The binder, an antibody Fv, covers a basic patch on the La-type RNA-binding domain of mouse La-related protein 7: the domain's N-terminal residues, the helix that follows, and neighboring helical side chains. All structures and outcomes here are computed predictions, not measurements.

Target: RSRVKQVLADIAKQVDFWFGDANLHKDKFLREQIEKSRDGYVDISLLVSFNKMKKLTTDGKLIARALKSSSVVELDLEGTRIRRKKPLGERPKDE

Starting design: VH: QVQLVQSGAEVKKPGASVKVSCKASGYTFTDYEINWVRQATGQGLEWMGWMDPDLGLTGYAQKFQGRVTMTRNTSISTAYMELSSLRSEDTAVYYCARLSDFGDSPYSYPFDVWGQGTTVTVSS VL: QSVLTQPPSVSAAPGQKVTISCSGSSSKFVSYSVYWYQQLPGTAPKLLIYSNNKRPSGIPDRFSGSKSGTSATLGITGLQTGDEADYYCGTNDVYLLSGMVFGGGTKLTVL

A model of the two together, with the target as the first chain:
């Protein structure tokens, strides 16, 4: 068994869920964090503050590694922040 | 048969480094996490860190952070542990161990196969 | 990091029963799985018990484990002189990628 491979998969699944359209309709806090940023980026350190993420890891580098292949989010150049690959202007209006 | 075979005994001076090898056989090396554990004479077991052979990712116990490096060569199914800036307190038997296939939670697994141990003696 | 406390030694005669305790200092220990390892003199540790009370293939049923609250117990019946060894409990920490935390070990003497 390799624990880190399973943890990487679970991190990606959790982040893809949080930043997905369905969850952002319901998650006012995360939506507000995205809206505060000019480019839609949030710090990976924010993700570490969530209880579900703390159960997986507190290592921001591991989170960044897990998200390199995500279809939902993309990393910034420094690998310390993430944003949705779907442009900001395509957010649901019926919130 | 699943087996982990370690390199031979080492004698080092304080300030030197040591690199212990652990060769796996009888299973797919890249499918199983390798952990390193040491034991000073007459003392208990002390966990040092884990290494995933497929991705090369590691996690080290806080006590060893900055002094230990765990690596592998997948072409020869071999894991390595290197400990630098050696002190007399590092005198111990060093074991590699494989994470098992069985456990009772998604991430809670014991060590089912252990290497024979490598004695490292640090003396001035 | 959690601390696991074991008695430093126990002894019993051949054919008798002995128990070895393992107590966790953290309240989180209640939710942890406990493993037991046997280390015969001059040898590497060997897995004896996993998931609190389960035996790997090849471990005889005279070895047993249990866990209640913050304490775990290894039981050995029908003691043999070949059981003379050091016994370690172990568990994983709270975080998923944590390493093994070991107890201080218990030396079993068969007299």
């Amino acid at each position: 068994r390799s624990r880190v491979k399973q943890v990487l998969a679970d991190i990606a699944k959790q982040v893809d869920f949080w930043f997905g359209d369905a969850n952002l309709h319901k998650d006012k806090f995360l939506r507000e964090q995205i809206e505060k940023s000019r480019d839609g980026y949030v710090d990976i350190s924010l993700l570490v503050s969530f209880n579900k993420m703390k159960k997986l890891t507190t290592d921001g580098k591991l989170i960044a590694r897990a998200l390199k292949s995500s279809s939902v989010v993309e990393l910034d150049l420094e690998g310390t922040r993430i944003r949705r690959k779907k442009p900001l202007g395509e957010r649901p209006k019926d919130e | 048969q699943v087996q982990l075979v370690q390199s031979g005994a080492e004698v080092k001076k304080p300030g030197a480094s040591v690199k212990v090898s652990c060769k796996a056989s009888g299973y797919t090396f890249t499918d199983y996490e390798i952990n390193w554990v040491r034991q000073a004479t007459g003392q208990g077991l002390e966990w040092m860190g884990w290494m995933d052979p497929d991705l090369g990712l590691t996690g080290y116990a806080q006590k060893f952070q900055g002094r230990v490096t765990m690596t592998r060569n997948t072409s020869i199914s071999t894991a390595y542990m290197e400990l630098s800036s050696l002190r007399s307190e590092d005198t111990a038997v060093y074991y590699c161990a494989r994470l098992s296939d069985f456990g009772d939670s998604p991430y809670s697994y014991p060590f089912d196969v252990w290497g024979q141990g490598t004695t490292v003696t640090v003396s001035s | 990091q959690s601390v696991l406390t074991q008695p430093p030694s126990v002894s019993a005669a051949p054919g008798q029963k002995v128990t070895i305790s393992c107590s966790g200092s953290s309240s989180k220990f209640v939710s942890y799985s406990v493993y037991w390892y046997q280390q015969l003199p001059g040898t590497a540790p060997k897995l004896l018990i996993y998931s609190n009370n389960k035996r790997p293939s090849g471990i005889p049923d005279r070895f047993s484990g249990s866990k209640s609250g913050t304490s775990a117990t290894l039981g050995i019946t029908g003691l043999q002189t070949g059981d003379e060894a050091d016994y370690y409990c172990g568990t994983n920490d709270v975080y998923l990628l944590s390493g093994m935390v070991f107890g201080g070990g218990t030396k079993l003497t068969v007299l």

Numbering runs sequentially along each chain. Binder residues are labeled heavy or light.

## Round 1: heavy 52

Phenylalanine goes in place of heavy Asp52, which hydrogen-bonds to target Ser2 and rests against Val4. The model expects binding to fall, so aspartate stays. The ring touches target Ser2, Val4 and Lys5, but the hydrogen bond disappears, as do several made by CDR-H1. A small polar side chain probably fits better.

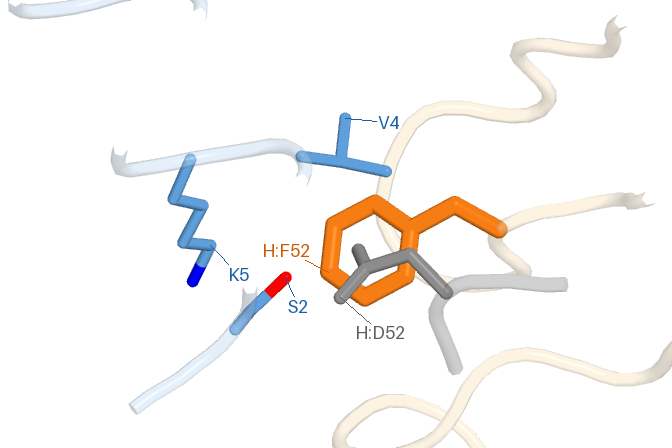
Phenylalanine (orange) in place of heavy Asp52 (gray), with target Ser2, Val4 and Lys5 (blue). Throughout, dashed lines are the polar contacts of just the one model drawn; the text follows the consensus of the predictions, so the two can differ.

## Round 2: heavy 106

Valine goes in place of heavy Pro106, which has no consistent target contact. Predicted recognition is about equal to that of the working design, which keeps proline. The valine's backbone hydrogen-bonds to target Gln6, perhaps offsetting a bond lost between light Ser98 and target Arg3.

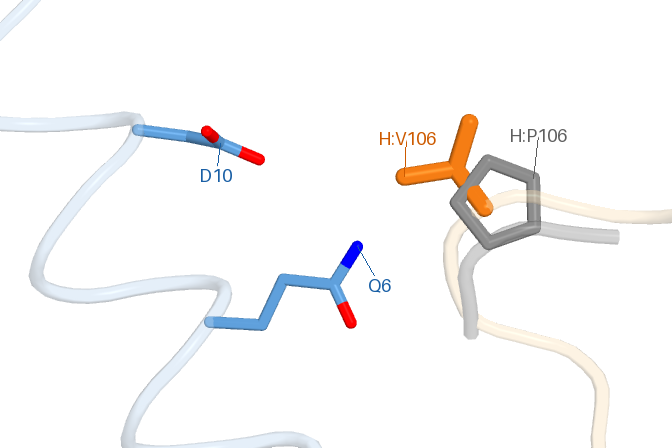
Valine in place of heavy Pro106, with target Gln6 and Asp10.

## Round 3: heavy 107

Leucine goes in place of heavy Tyr107, which lies against target Gln6 and Val7 and hydrogen-bonds to Asp10. The replacement seems inconsequential for predicted binding and is dropped. Leucine makes no lasting contact, but new contacts elsewhere with target Arg1 and Arg3 may compensate.

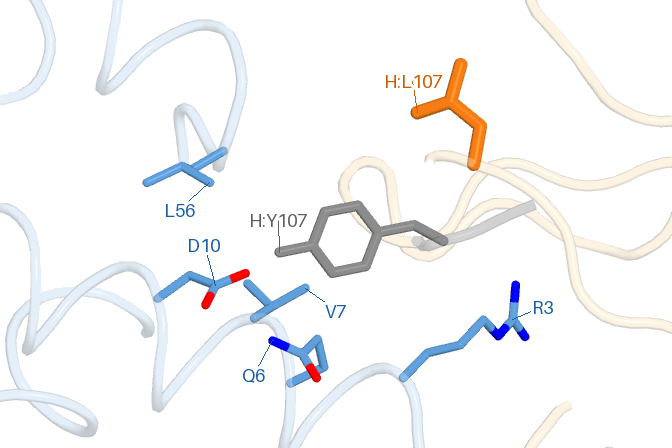
Leucine in place of heavy Tyr107, with target Gln6, Val7 and Asp10.

## Round 4: heavy 100

Heavy Ser100 only grazes target Arg1. If arginine takes its place, binding is expected to weaken, so serine stays. The new positive charge sits close to target Arg1, and CDR-H1 loses hydrogen bonds to the target. Repulsion is the likely cause.

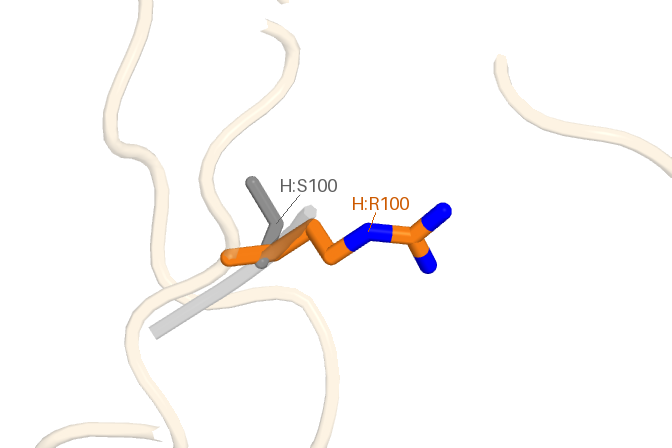
Arginine in place of heavy Ser100, superimposed, with no target residue near enough to show.

## Round 5: heavy 109

Aspartate goes in place of heavy Tyr109, which leans on target Arg1. The replacement slightly enhances predicted affinity and enters the working design. Aspartate forms a salt bridge with that arginine, which also gains hydrogen bonds to the backbones of heavy Ser100 and Gly103. An opposite charge appears to hold it better than a ring does.

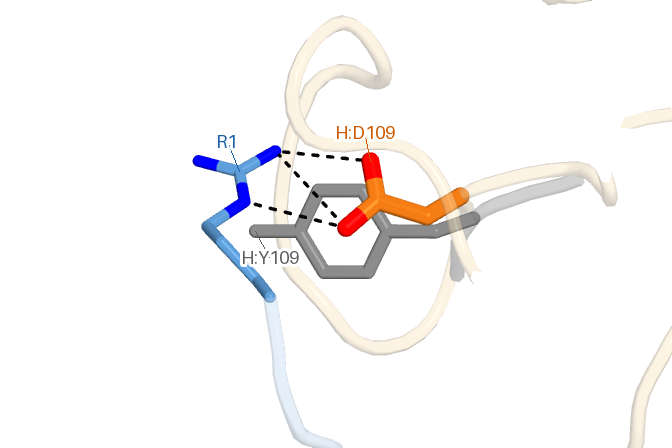
Aspartate in place of heavy Tyr109, superimposed, with target Arg1.

## Round 6: heavy 106

Lysine goes in place of heavy Pro106, which now touches target Arg1, Arg3 and Gln6. The model expects binding to fall, and proline remains. Lysine forms a salt bridge with target Asp10 but gives up the proline's contacts, probably a poor trade. In round 2, where valine is tolerated, proline has no such contacts to lose.

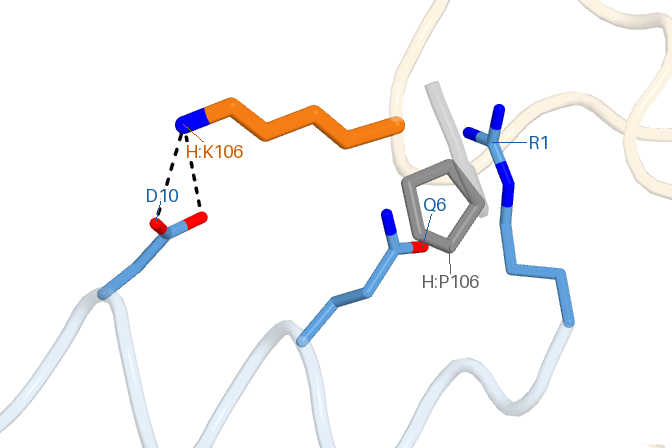
Lysine in place of heavy Pro106, superimposed, with target Arg1, Gln6 and Asp10.

## Round 7: heavy 105

Tryptophan goes in place of heavy Ser105, which scarcely reaches target Arg1. Modelled recognition roughly matches that of the working design, so serine stays. The indole covers target Arg3, Gln6 and Val7 and hydrogen-bonds to Asp10. Neighboring heavy Pro106 loses contacts, suggesting that the bulk mostly redistributes the packing.

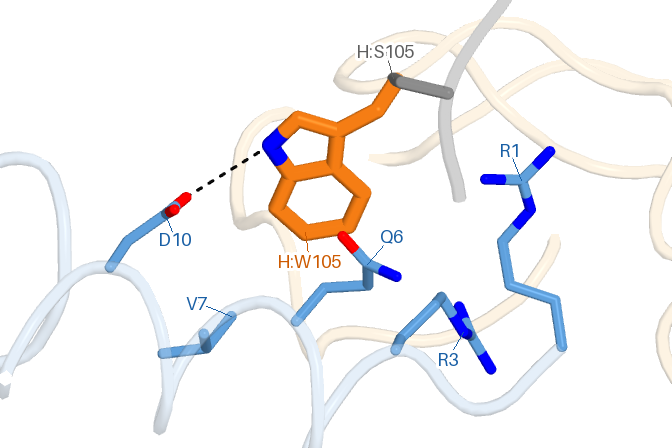
Tryptophan in place of heavy Ser105, with target Arg1, Arg3, Gln6, Val7 and Asp10.

## Round 8: light 99

Glutamate goes in place of light Gly99, which just brushes target Arg3. This seems to matter little for predicted binding, and glycine is retained. The glutamate finds no stable partner on the target, which may be why its charge adds nothing.

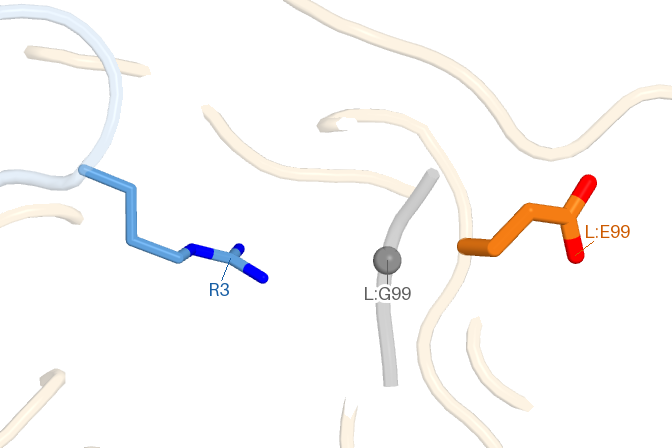
Glutamate in place of light Gly99, with target Arg3.

## Round 9: light 96

Light Leu96 makes only glancing contact with target Lys54 and Lys55. If proline takes its place, binding is predicted to improve slightly, and the replacement is carried forward. Proline settles against target Val7. Its compact nonpolar ring plausibly suits that surface and may also stiffen CDR-L3.

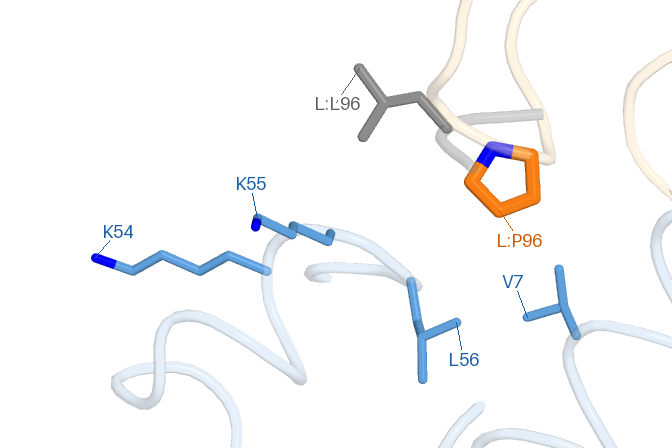
Proline in place of light Leu96, with target Val7, Lys54, Lys55 and Leu56.

## Round 10: heavy 99

Aspartate goes in place of heavy Leu99, which rests against target Arg3. The replacement reduces computed affinity and is discarded. A salt bridge to that arginine forms, but CDR-H1 contacts rearrange. The bridge may not repay the lost nonpolar packing and the cost of stripping water from a carboxylate.

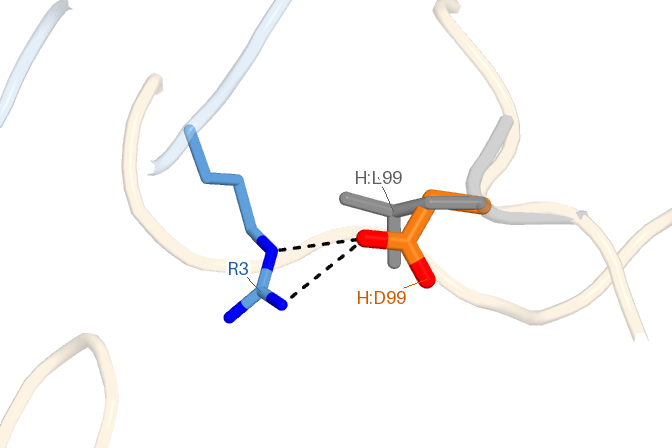
Aspartate in place of heavy Leu99, superimposed, with target Arg3.

## Round 11: heavy 55

Tyrosine goes in place of heavy Leu55, which touches target Lys5. The model expects binding to drop, so leucine stays. Tyrosine keeps that contact and reaches target Leu8, with little lost elsewhere. The contacts do not explain the result.

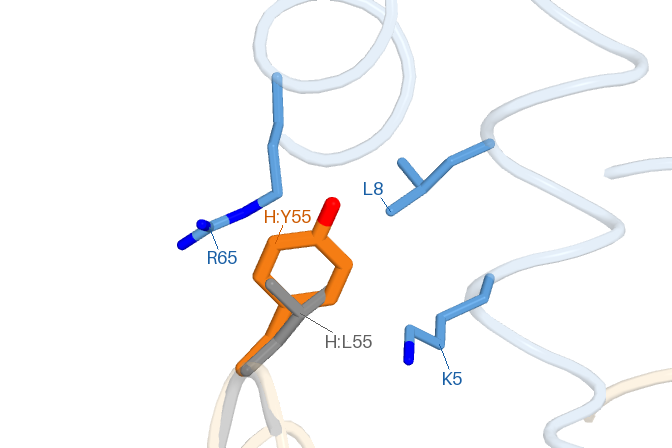
Tyrosine in place of heavy Leu55, with target Lys5, Leu8 and Arg65.

## Round 12: heavy 101

Glutamine goes in place of heavy Asp101, whose backbone hydrogen-bonds to target Arg1. Predicted recognition improves, and the working design takes the replacement. Glutamine keeps that bond, adds one to the arginine's backbone and lies against the residue. Its longer reach and hydrogen-bonding amide seem to outweigh the lost charge and some lost CDR-H1 contacts.

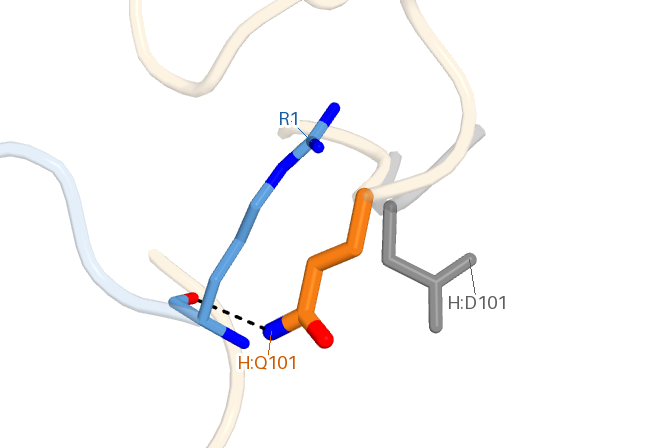
Glutamine in place of heavy Asp101, superimposed, with target Arg1.

## Round 13: heavy 102

Glutamate goes in place of heavy Phe102, which is in marginal contact with target Arg1. The change appears inconsequential for modelled binding and is not kept. Glutamate hardly engages the arginine either, so this side chain probably contributes little.

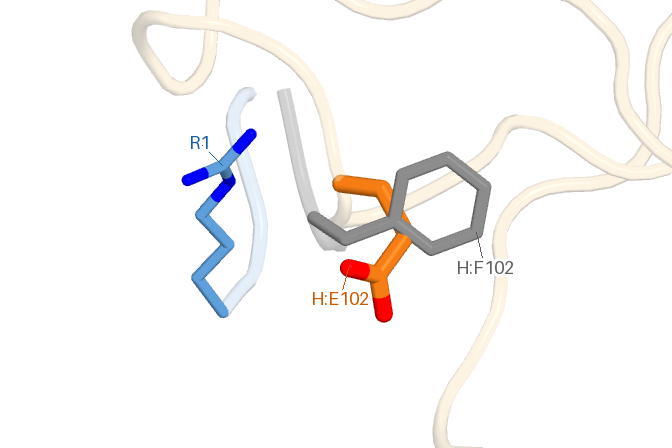
Glutamate in place of heavy Phe102, with target Arg1.

## Round 14: heavy 109

Heavy Asp109 forms a salt bridge with target Arg1. If tyrosine returns in its place, binding is expected to weaken, so aspartate remains. The ring holds no consistent target contact. Together with round 5, this suggests that the salt bridge matters.

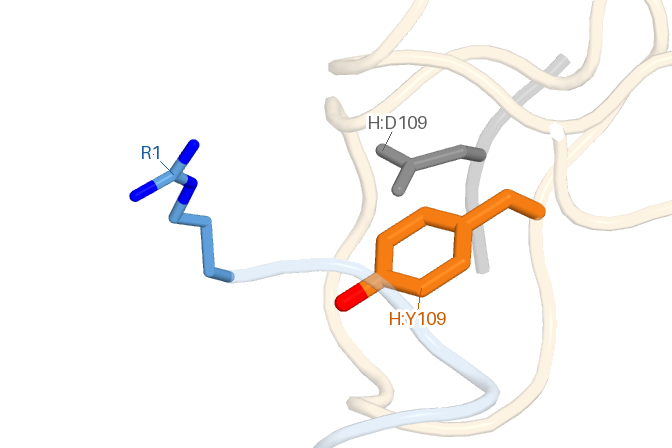
Tyrosine in place of heavy Asp109, with target Arg1.

## The resulting design

The best design carries aspartate in place of heavy Tyr109, proline in place of light Leu96 and glutamine in place of heavy Asp101. It ranks far above the start in the predictions, and its interface is modelled with moderate confidence.

Final design: VH: QVQLVQSGAEVKKPGASVKVSCKASGYTFTDYEINWVRQATGQGLEWMGWMDPDLGLTGYAQKFQGRVTMTRNTSISTAYMELSSLRSEDTAVYYCARLSQFGDSPYSDPFDVWGQGTTVTVSS VL: QSVLTQPPSVSAAPGQKVTISCSGSSSKFVSYSVYWYQQLPGTAPKLLIYSNNKRPSGIPDRFSGSKSGTSATLGITGLQTGDEADYYCGTNDVYPLSGMVFGGGTKLTVL

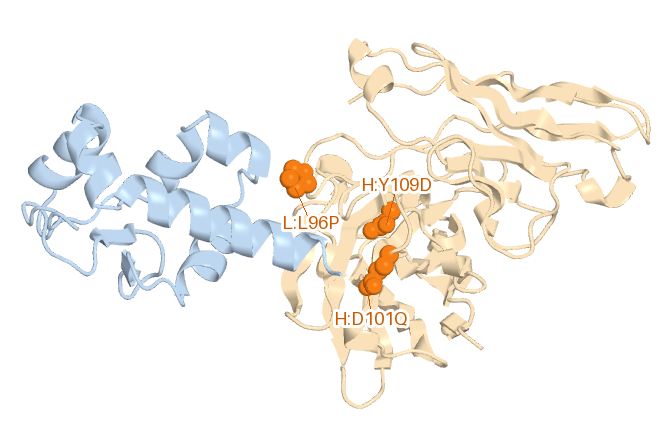
The final complex, with the target pale blue, the binder pale orange and the replaced side chains as orange spheres.

## What the target wants

The predictions favor a CDR-H3 that surrounds target Arg1, with an acid at heavy 109, glutamine at heavy 101 and backbone hydrogen bonds from the loop. Heavy Glu33 and Asp54 pair with target Arg3 and Lys5, and the small, polar heavy Asp52 bonds to target Ser2. Nonpolar side chains complete the site: heavy Trp50 and light Leu97 on target Val4, light Pro96 on target Val7 and Leu56, and heavy Leu99 and Pro106 along target Arg3.

The predictions disfavor arginine at heavy 100, lysine at heavy 106, aspartate at heavy 99 and the aromatic rings tried at heavy 52, 55 and 109. Although the patch is basic, acids at light 99 and heavy 102 bring no predicted gain. Negative charge seems to help only where it reaches a partner without displacing useful packing.